# Reading a nanobody interface on a PqqD family protein

A surface where beta strands meet helices poses two chemical problems at once. Exposed backbone needs well-aligned hydrogen-bond partners, while the side chains nearby mix greasy patches with charged and polar groups. The target here, a PqqD family protein from Streptococcus, presented such a surface to a nanobody.

Every structure and outcome below came from computation, and none was measured in an assay.

Target sequence: MLEKNPFVTEKYQDNNLFLIYNNKVHILTGIAPFIWESIRNGISREYLLAEILNNYDVKEKKAEKDLEKIIKKLLVLGVLTEK

Starting nanobody: QVQLQESGGGLVQAGGSLRLSCAASGRTSSTFNVGWYRQAPGKEREFVATILSSGSTNYADSVKGRFTISRDNAKNTVYLQMNSLKPEDTAVYYCAAVDAFEIFVLGEDESDYAYWGQGTQVTVSS

Folding the sequences together gives this model.
């Protein structure tokens, strides 16, 4: 189950999403802002993949790999948590 | 493969200006996110600035208002304009790049970049 860290500040600038946490800035680009905005309390990776496939013309295997890379990075940065 | 070459470093008096260049070769860099890092003797390498392929920029707090990063895609080159230079800006400056299609979350972490230049020395005298 994926949850956003409540201490993250979100800022939209120049069609990019900036996440500010622990005095550091992380810039979400490409599909990553959509993934972040789709995360709600208790959301699963399967639901996120379905949202990507419903909104982007991409192959499922590529979408799955990109999603896993993005989620892994957001978890390492602490802006996202998993129970 | 991409190779990066920095230029424009040198000796300048405090309050002066320099413009660093990061020229890319091997292939077009228009889809690349490019960052500048610097390392002073005896210190860890630190983030300076980044420019995304979209044109969006981010700066370290220590250089905001003094440094400007820009891109000329026709010349396959990224620039760092450094104004109001201080002795504490003395360092080796490195440019770094990564294809924007490979990375969707970009921060200050050096591991976000795949290609690195050899560095150019900037020395600011008092």
């Amino acid at each position: 189950m994926l949850e956003k860290n409540p201490f993250v500040t979100e800022k939209y600038q120049d069609n990019n999403l900036f996440l500010i946490y622990n005095n550091k800035v992380h810039i979400l680009t490409g599909i990553a802002p959509f993934i972040w905005e789709s995360i709600r309390n208790g959301i699963s990776r399967e639901y996120l993949l379905a949202e990507i496939l419903n909104n982007y013309d991409v192959k499922e295997k590529k979408a799955e790999k990109d999603l896993e890379k993005i989620i892994k990075k957001l978890l390492v940065l602490g802006v996202l948590t998993e129970k | 493969q991409v190779q990066l070459q920095e230029s424009g470093g040198g000796l300048v008096q405090a309050g002066g200006s320099l413009r660093l260049s990061c020229a890319a070769s091997g292939r077009t860099s228009s889809t690349f996110n490019v960052g500048w890092y610097r390392q002073a003797p005896g210190k860890e390498r630190e983030f300076v600035a980044t420019i995304l392929s979209s044109g969006s920029t981010n700066y370290a707090d220590s250089v905001k208002g003094r440094f400007t990063i820009s891109r000329d895609n026709a010349k396959n080159t990224v620039y760092l304009q450094m104004n109001s230079l201080k002795p504490e800006d003395t360092a080796v400056y490195y440019c770094a790049a990564v294809d924007a299609f490979e990375i969707f979350v970009l921060g200050e972490d050096e591991s976000d970049y795949a290609y690195w230049g050899q560095g150019t020395q900037v020395t600011v005298s008092s």

Numbering is sequential along each chain and follows no antibody scheme. In the starting model, the binder's CDR3 loop made backbone-to-backbone hydrogen bonds with target I27 and T29, laid F104 and V105 against helical residues, and formed a salt bridge from D112 to target K73. CDR2 met target N16, V25 and I27. Each variant was built on the best design so far, the incumbent, and ranked against it.

## 1. G107L

Predicted engagement of the target waned sharply with G107L. This CDR3 glycine had only grazed target V25 and H26, and the leucine variant could not be placed reliably. Leucine may have been too bulky for the space beside that strand. The starting design remained the incumbent.

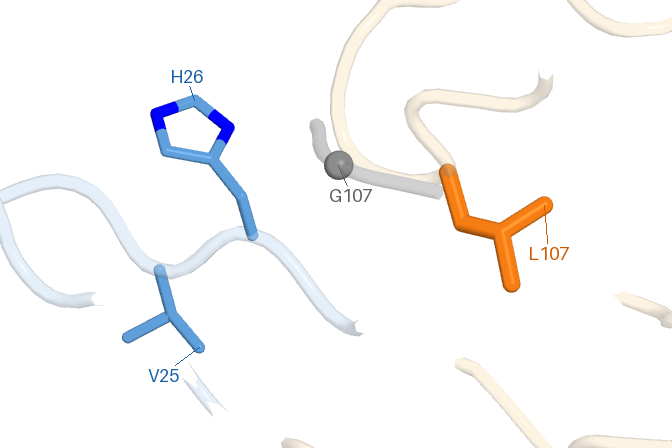
G107L laid onto the earlier design's pose near target V25 and H26, with the old residue gray, the new side chain orange and target residues blue. Only one of the repeated predictions is pictured each time, with dashes for its possible hydrogen bonds; the description keeps to bonds found in a majority of the models.

## 2. G107R

With G107R, the binder was predicted to underperform the incumbent by a wide margin. Glycine's light contact with target V25 and H26 again gave way to an uncertain binding position, and the edit was dropped. Since a greasy and a charged side chain fared alike, size seemed the likelier problem.

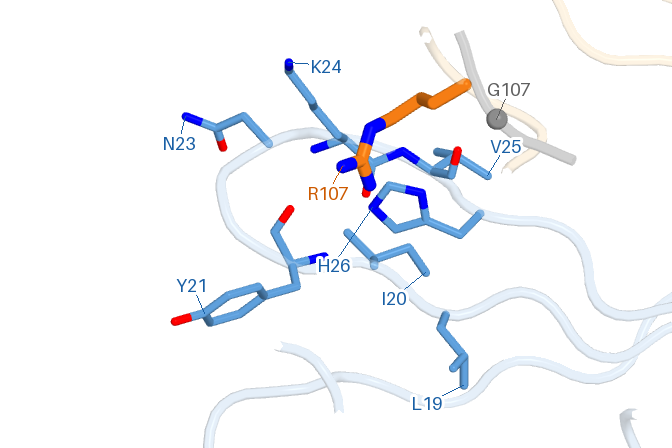
G107R laid onto the earlier design's pose, with target residues including Y21, K24, V25 and H26.

## 3. T57R

After T57R, the binder was expected to bind about as before. Threonine and arginine both merely brushed target F18, suggesting that this CDR2 side chain contributed little. The incumbent kept threonine.

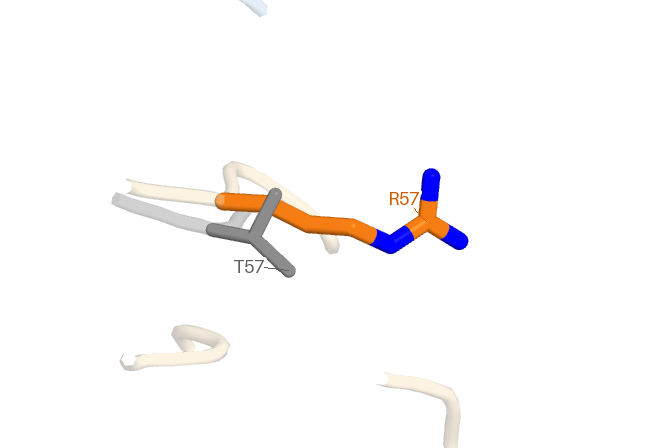
T57R, with no target residue close enough to be drawn.

## 4. F104P and V105I

Under F104P with V105I, the modelled interaction was strongly disfavoured. F104 had hydrogen-bonded to target T29 through its backbone and rested against target G30, I31, D66 and I70. V105 had nestled among target L28, K73 and L74.

The variant had no dependable bound arrangement and was set aside. Proline lacks both an aromatic ring and a backbone NH, while isoleucine adds bulk, so either edit could have been responsible.

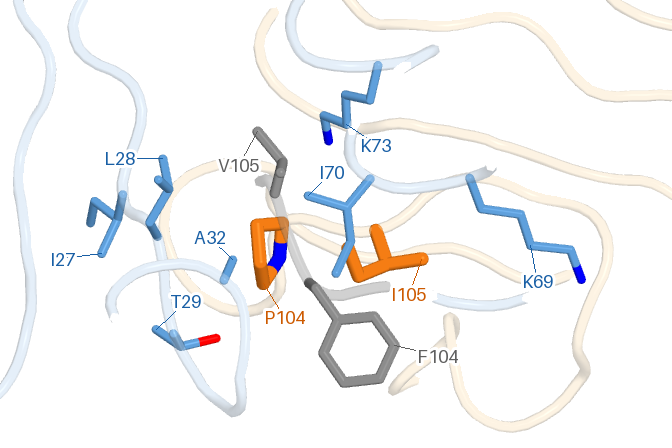
F104P and V105I, with target residues including L28, T29, I70 and K73.

## 5. N33H

When N33H went into the binder, predicted affinity rose greatly. The CDR1 asparagine had made no stable contact, whereas histidine just reached target T29. So faint a touch hardly explained the gain, though the ring might have steadied the neighbouring binder loops. This variant became the incumbent.

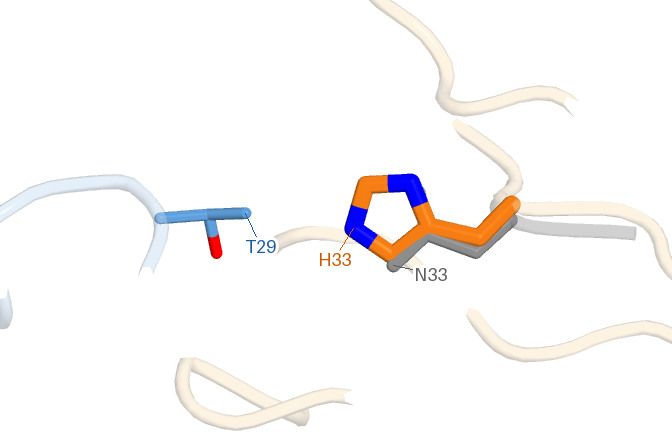
N33H beside target T29.

## 6. S53T and F101E

Owing to S53T and F101E together, the modelled complex strengthened. Neither position 53 in CDR2 nor 101 in CDR3 held a consistent target contact before or after, so the contacts offered no explanation, and neither edit could be credited alone. Both were carried forward.

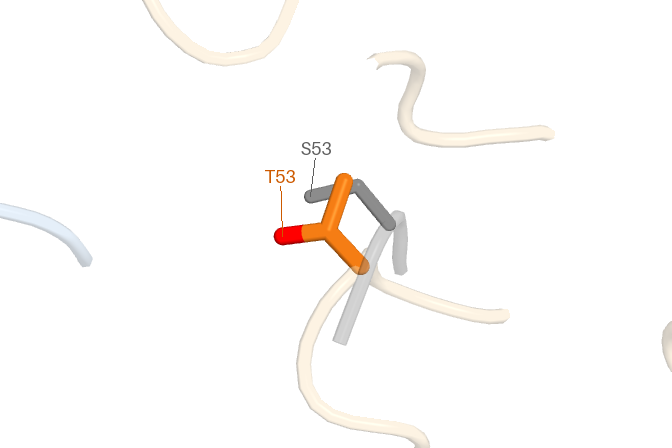
S53T, with no target residue near enough to appear.

## 7. I103A and Y113F

Computed engagement of the target waned with I103A and Y113F, both in CDR3. Position 103 kept its backbone hydrogen bond to target T29, and position 113 had no steady contact in either form. Binder L52 gained packing against target T29, while F104 lost one of its two hydrogen bonds to that residue. The edits may have shifted the loop, and neither was kept.

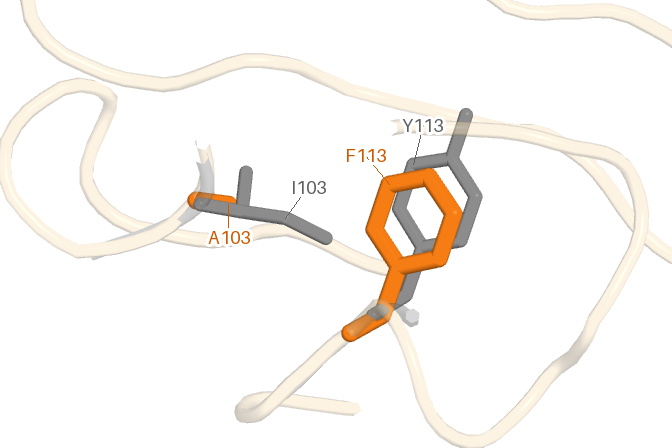
I103A and Y113F, with no target residue close enough to be drawn.

## 8. G107T

With G107T, the binder was predicted to outperform the incumbent. Where glycine had skimmed target V25 and H26, threonine packed against target H26 and L77, bridging strand and helix. Binder V105 gained a backbone hydrogen bond to target K73, although F104 lost one of its bonds to target T29.

Compact threonine apparently filled a space that could not hold leucine or arginine, a reminder that poor results with large residues need not rule out a smaller one. G107T joined the incumbent.

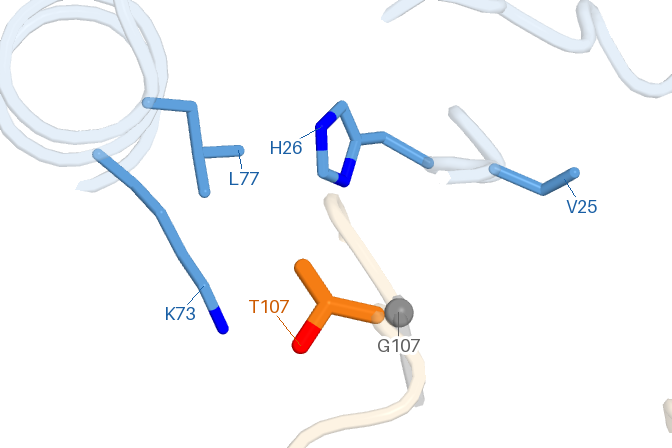
G107T with target V25, H26, K73 and L77.

## 9. S56H and F104M

After S56H and F104M, the binder was expected to bind far more loosely. In the incumbent, S56 of CDR2 hydrogen-bonded to target D14, N16 and the Q13 backbone, and lay against target F18. Histidine kept the first two bonds and packed against target Q13 and D14, but lost the backbone bond and the aromatic contact.

M104 still paired with the target T29 backbone and touched target I70, but traded packing on target G30 and D66 for T29. Binder I103 also lost its bond to target T29. Either edit could have been costly, and both were discarded.

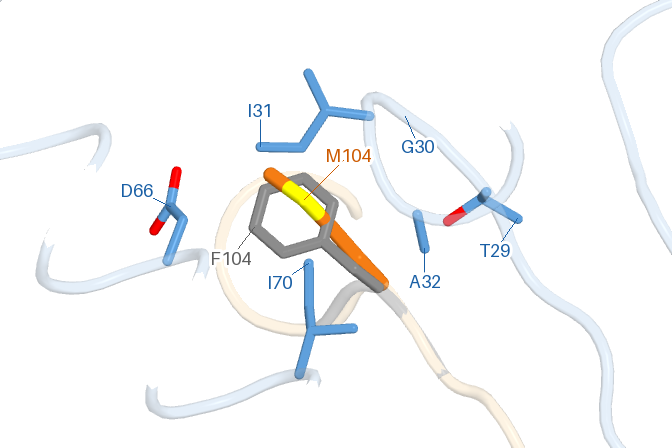
F104M with target T29, G30, I31, A32, D66 and I70.

## 10. I103A

Under I103A alone, the predicted interaction was disfavoured. The backbone bond to target T29 survived, and binder L52 again gained packing there. However, binder N58 lost contact with target V25, and V105 lost its bond to target K73. These distant changes suggested that isoleucine helped shape or seat the loop. The incumbent kept it.

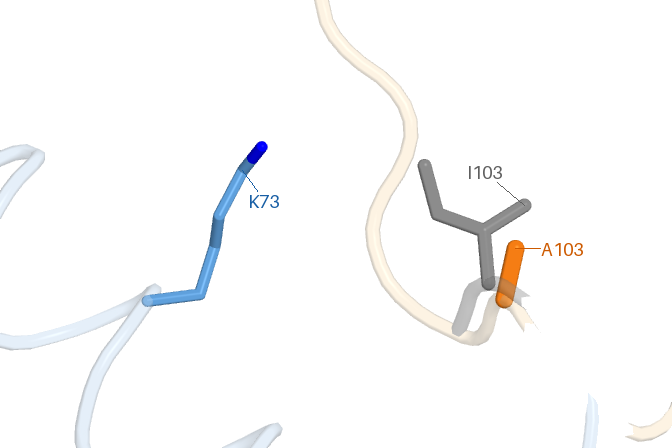
I103A with target K73.

## 11. S54T

When S54T went into the binder, predicted affinity held about level. Both residues hydrogen-bonded to target N16, plausibly through the hydroxyl they share. Threonine added packing there, and binder F104 regained its second bond to target T29, but the extra contacts brought no clear benefit. Serine stayed at this CDR2 position.

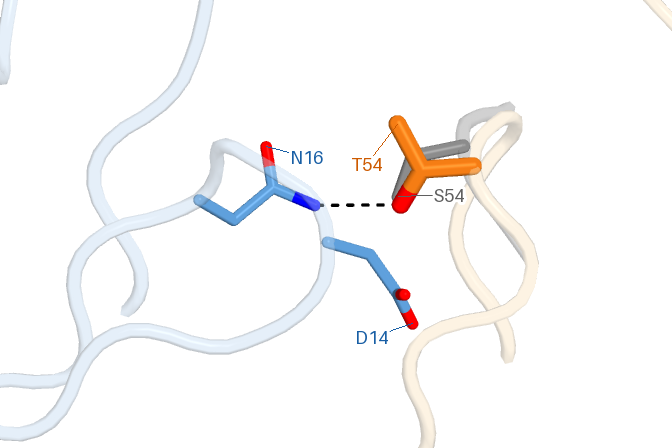
S54T with target D14 and N16.

## 12. V105M

Owing to V105M, the modelled complex weakened greatly. Methionine still lay against target L28, K73 and L74, but its backbone no longer bonded to that lysine. Binder E102 also lost its backbone bond to target K69, though F104 regained one to target T29. The longer side chain may have propped the loop away from the helix. Valine was retained.

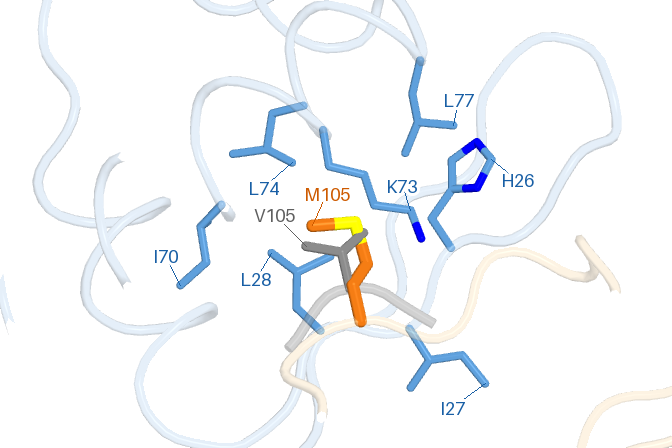
V105M among target residues including L28, I70, K73 and L74.

## 13. L106G

Predicted engagement fell steeply with L106G. L106 had paired its backbone with that of target I27, and the variant yielded no trustworthy placement. Glycine can form the same bond in principle, so its flexibility, or the loss of leucine's support within the binder, may have unsettled CDR3. The incumbent was unchanged.

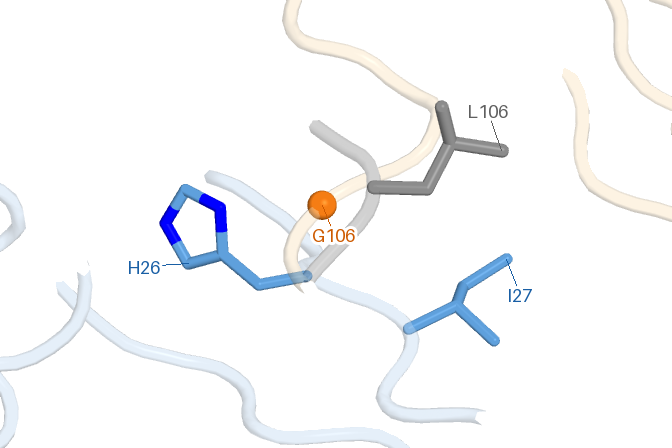
L106G beside target H26 and I27.

## 14. S56R

With S56R, the binder was predicted to fall far short of the incumbent. Arginine formed a salt bridge with target D14 and leaned on target Q13, replacing serine's hydrogen-bond network with target Q13, D14 and N16 and its contact with target F18. One charge pair was apparently a poor trade for a small hydroxyl with several partners, and the edit was dropped.

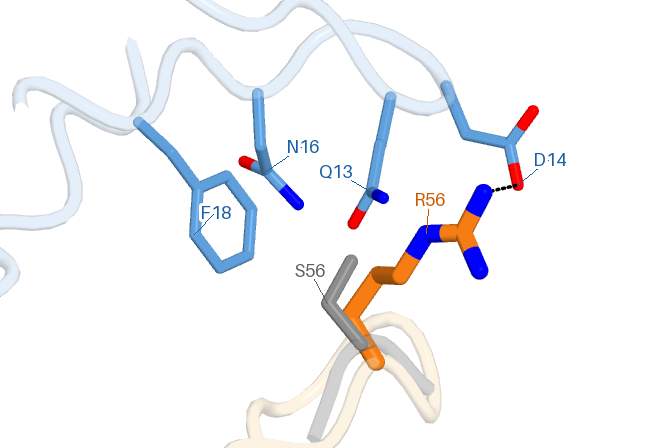
S56R with target Q13, D14, N16 and F18.

## 15. F104W and E108M

Under F104W with E108M, the computed interaction was heavily disfavoured. Tryptophan kept the backbone pairing with target T29 and packing on target D66 and I70, but exchanged target G30 for K69. Further along CDR3, E108 had grazed target K24 and V25, whereas methionine settled on target I27.

Binder N58 lost its contact with target V25, and V105 its bond to target K73. The new packing may have displaced the binder, though the two edits' effects could not be separated. Neither was carried forward.

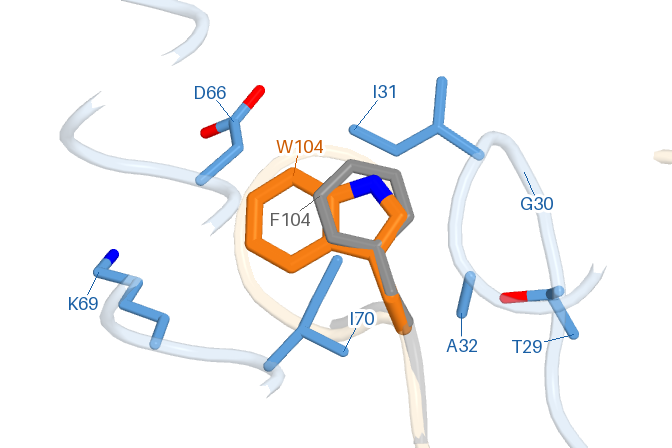
F104W with target residues including T29, G30, D66, K69 and I70.

## 16. E102W and V105M

When E102W and V105M went in together, predicted affinity fell sharply. E102's backbone bond to target K69 vanished, and tryptophan found no lasting contact. M105 added target H26 and L77 to valine's packing partners but again lost the bond to target K73, while F104 regained its second bond to target T29.

V105M had been very costly alone, so tryptophan's share remained unclear. The incumbent stood.

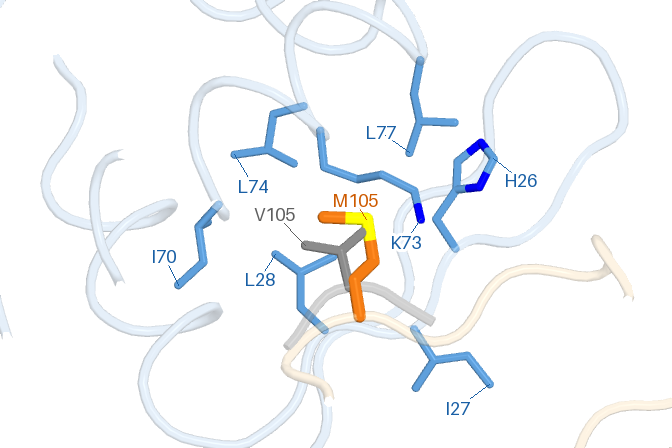
V105M with target residues including H26, L28, K73, L74 and L77.

## The best design

Variant 8 ranked best overall, carrying N33H, S53T, F101E and G107T. It was predicted to bind far better than the start, with a confidently modelled interface.

Final sequence: QVQLQESGGGLVQAGGSLRLSCAASGRTSSTFHVGWYRQAPGKEREFVATILTSGSTNYADSVKGRFTISRDNAKNTVYLQMNSLKPEDTAVYYCAAVDAEEIFVLTEDESDYAYWGQGTQVTVSS

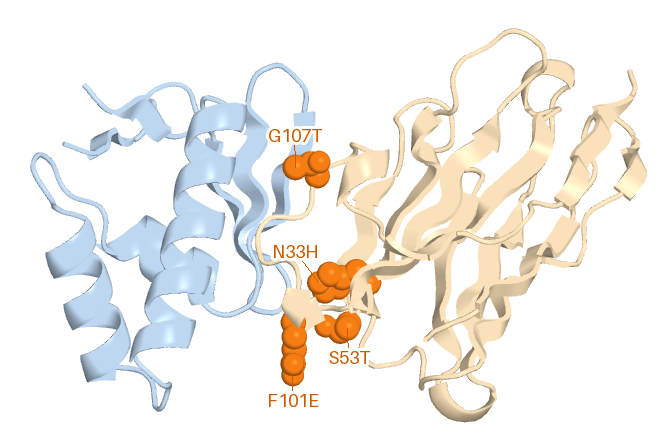
The whole final complex, with the target pale blue, the binder pale orange and the side chains changed by N33H, S53T, F101E and G107T as orange spheres.

## What this target wants

The predictions favoured a CDR3 whose backbone, from positions 102 to 106, hydrogen-bonded to target I27, T29, K69 and K73, alongside a salt bridge from D112 to target K73. The preferred side chains were phenylalanine at 104 against target G30, D66 and I70, compact valine at 105 against target L28, K73 and L74, and threonine at 107 against target H26 and L77. Isoleucine at 103 and leucine at 106 also mattered, perhaps by supporting the loop.

In CDR2, the predictions favoured a small hydrogen-bonding serine at 56, accepted serine or threonine at 54, and tolerated arginine at 57. They also favoured histidine at 33 and the pair of T53 and E101, for reasons the contacts left open.

The changes to avoid, by these predictions, were long side chains at binder positions 56, 105 and 107 and trimmed ones at 103 and 106. Every replacement of F104 also fared badly, although each came with a second edit. Added packing or a new salt bridge was no guarantee of a predicted gain, especially when existing hydrogen bonds were lost.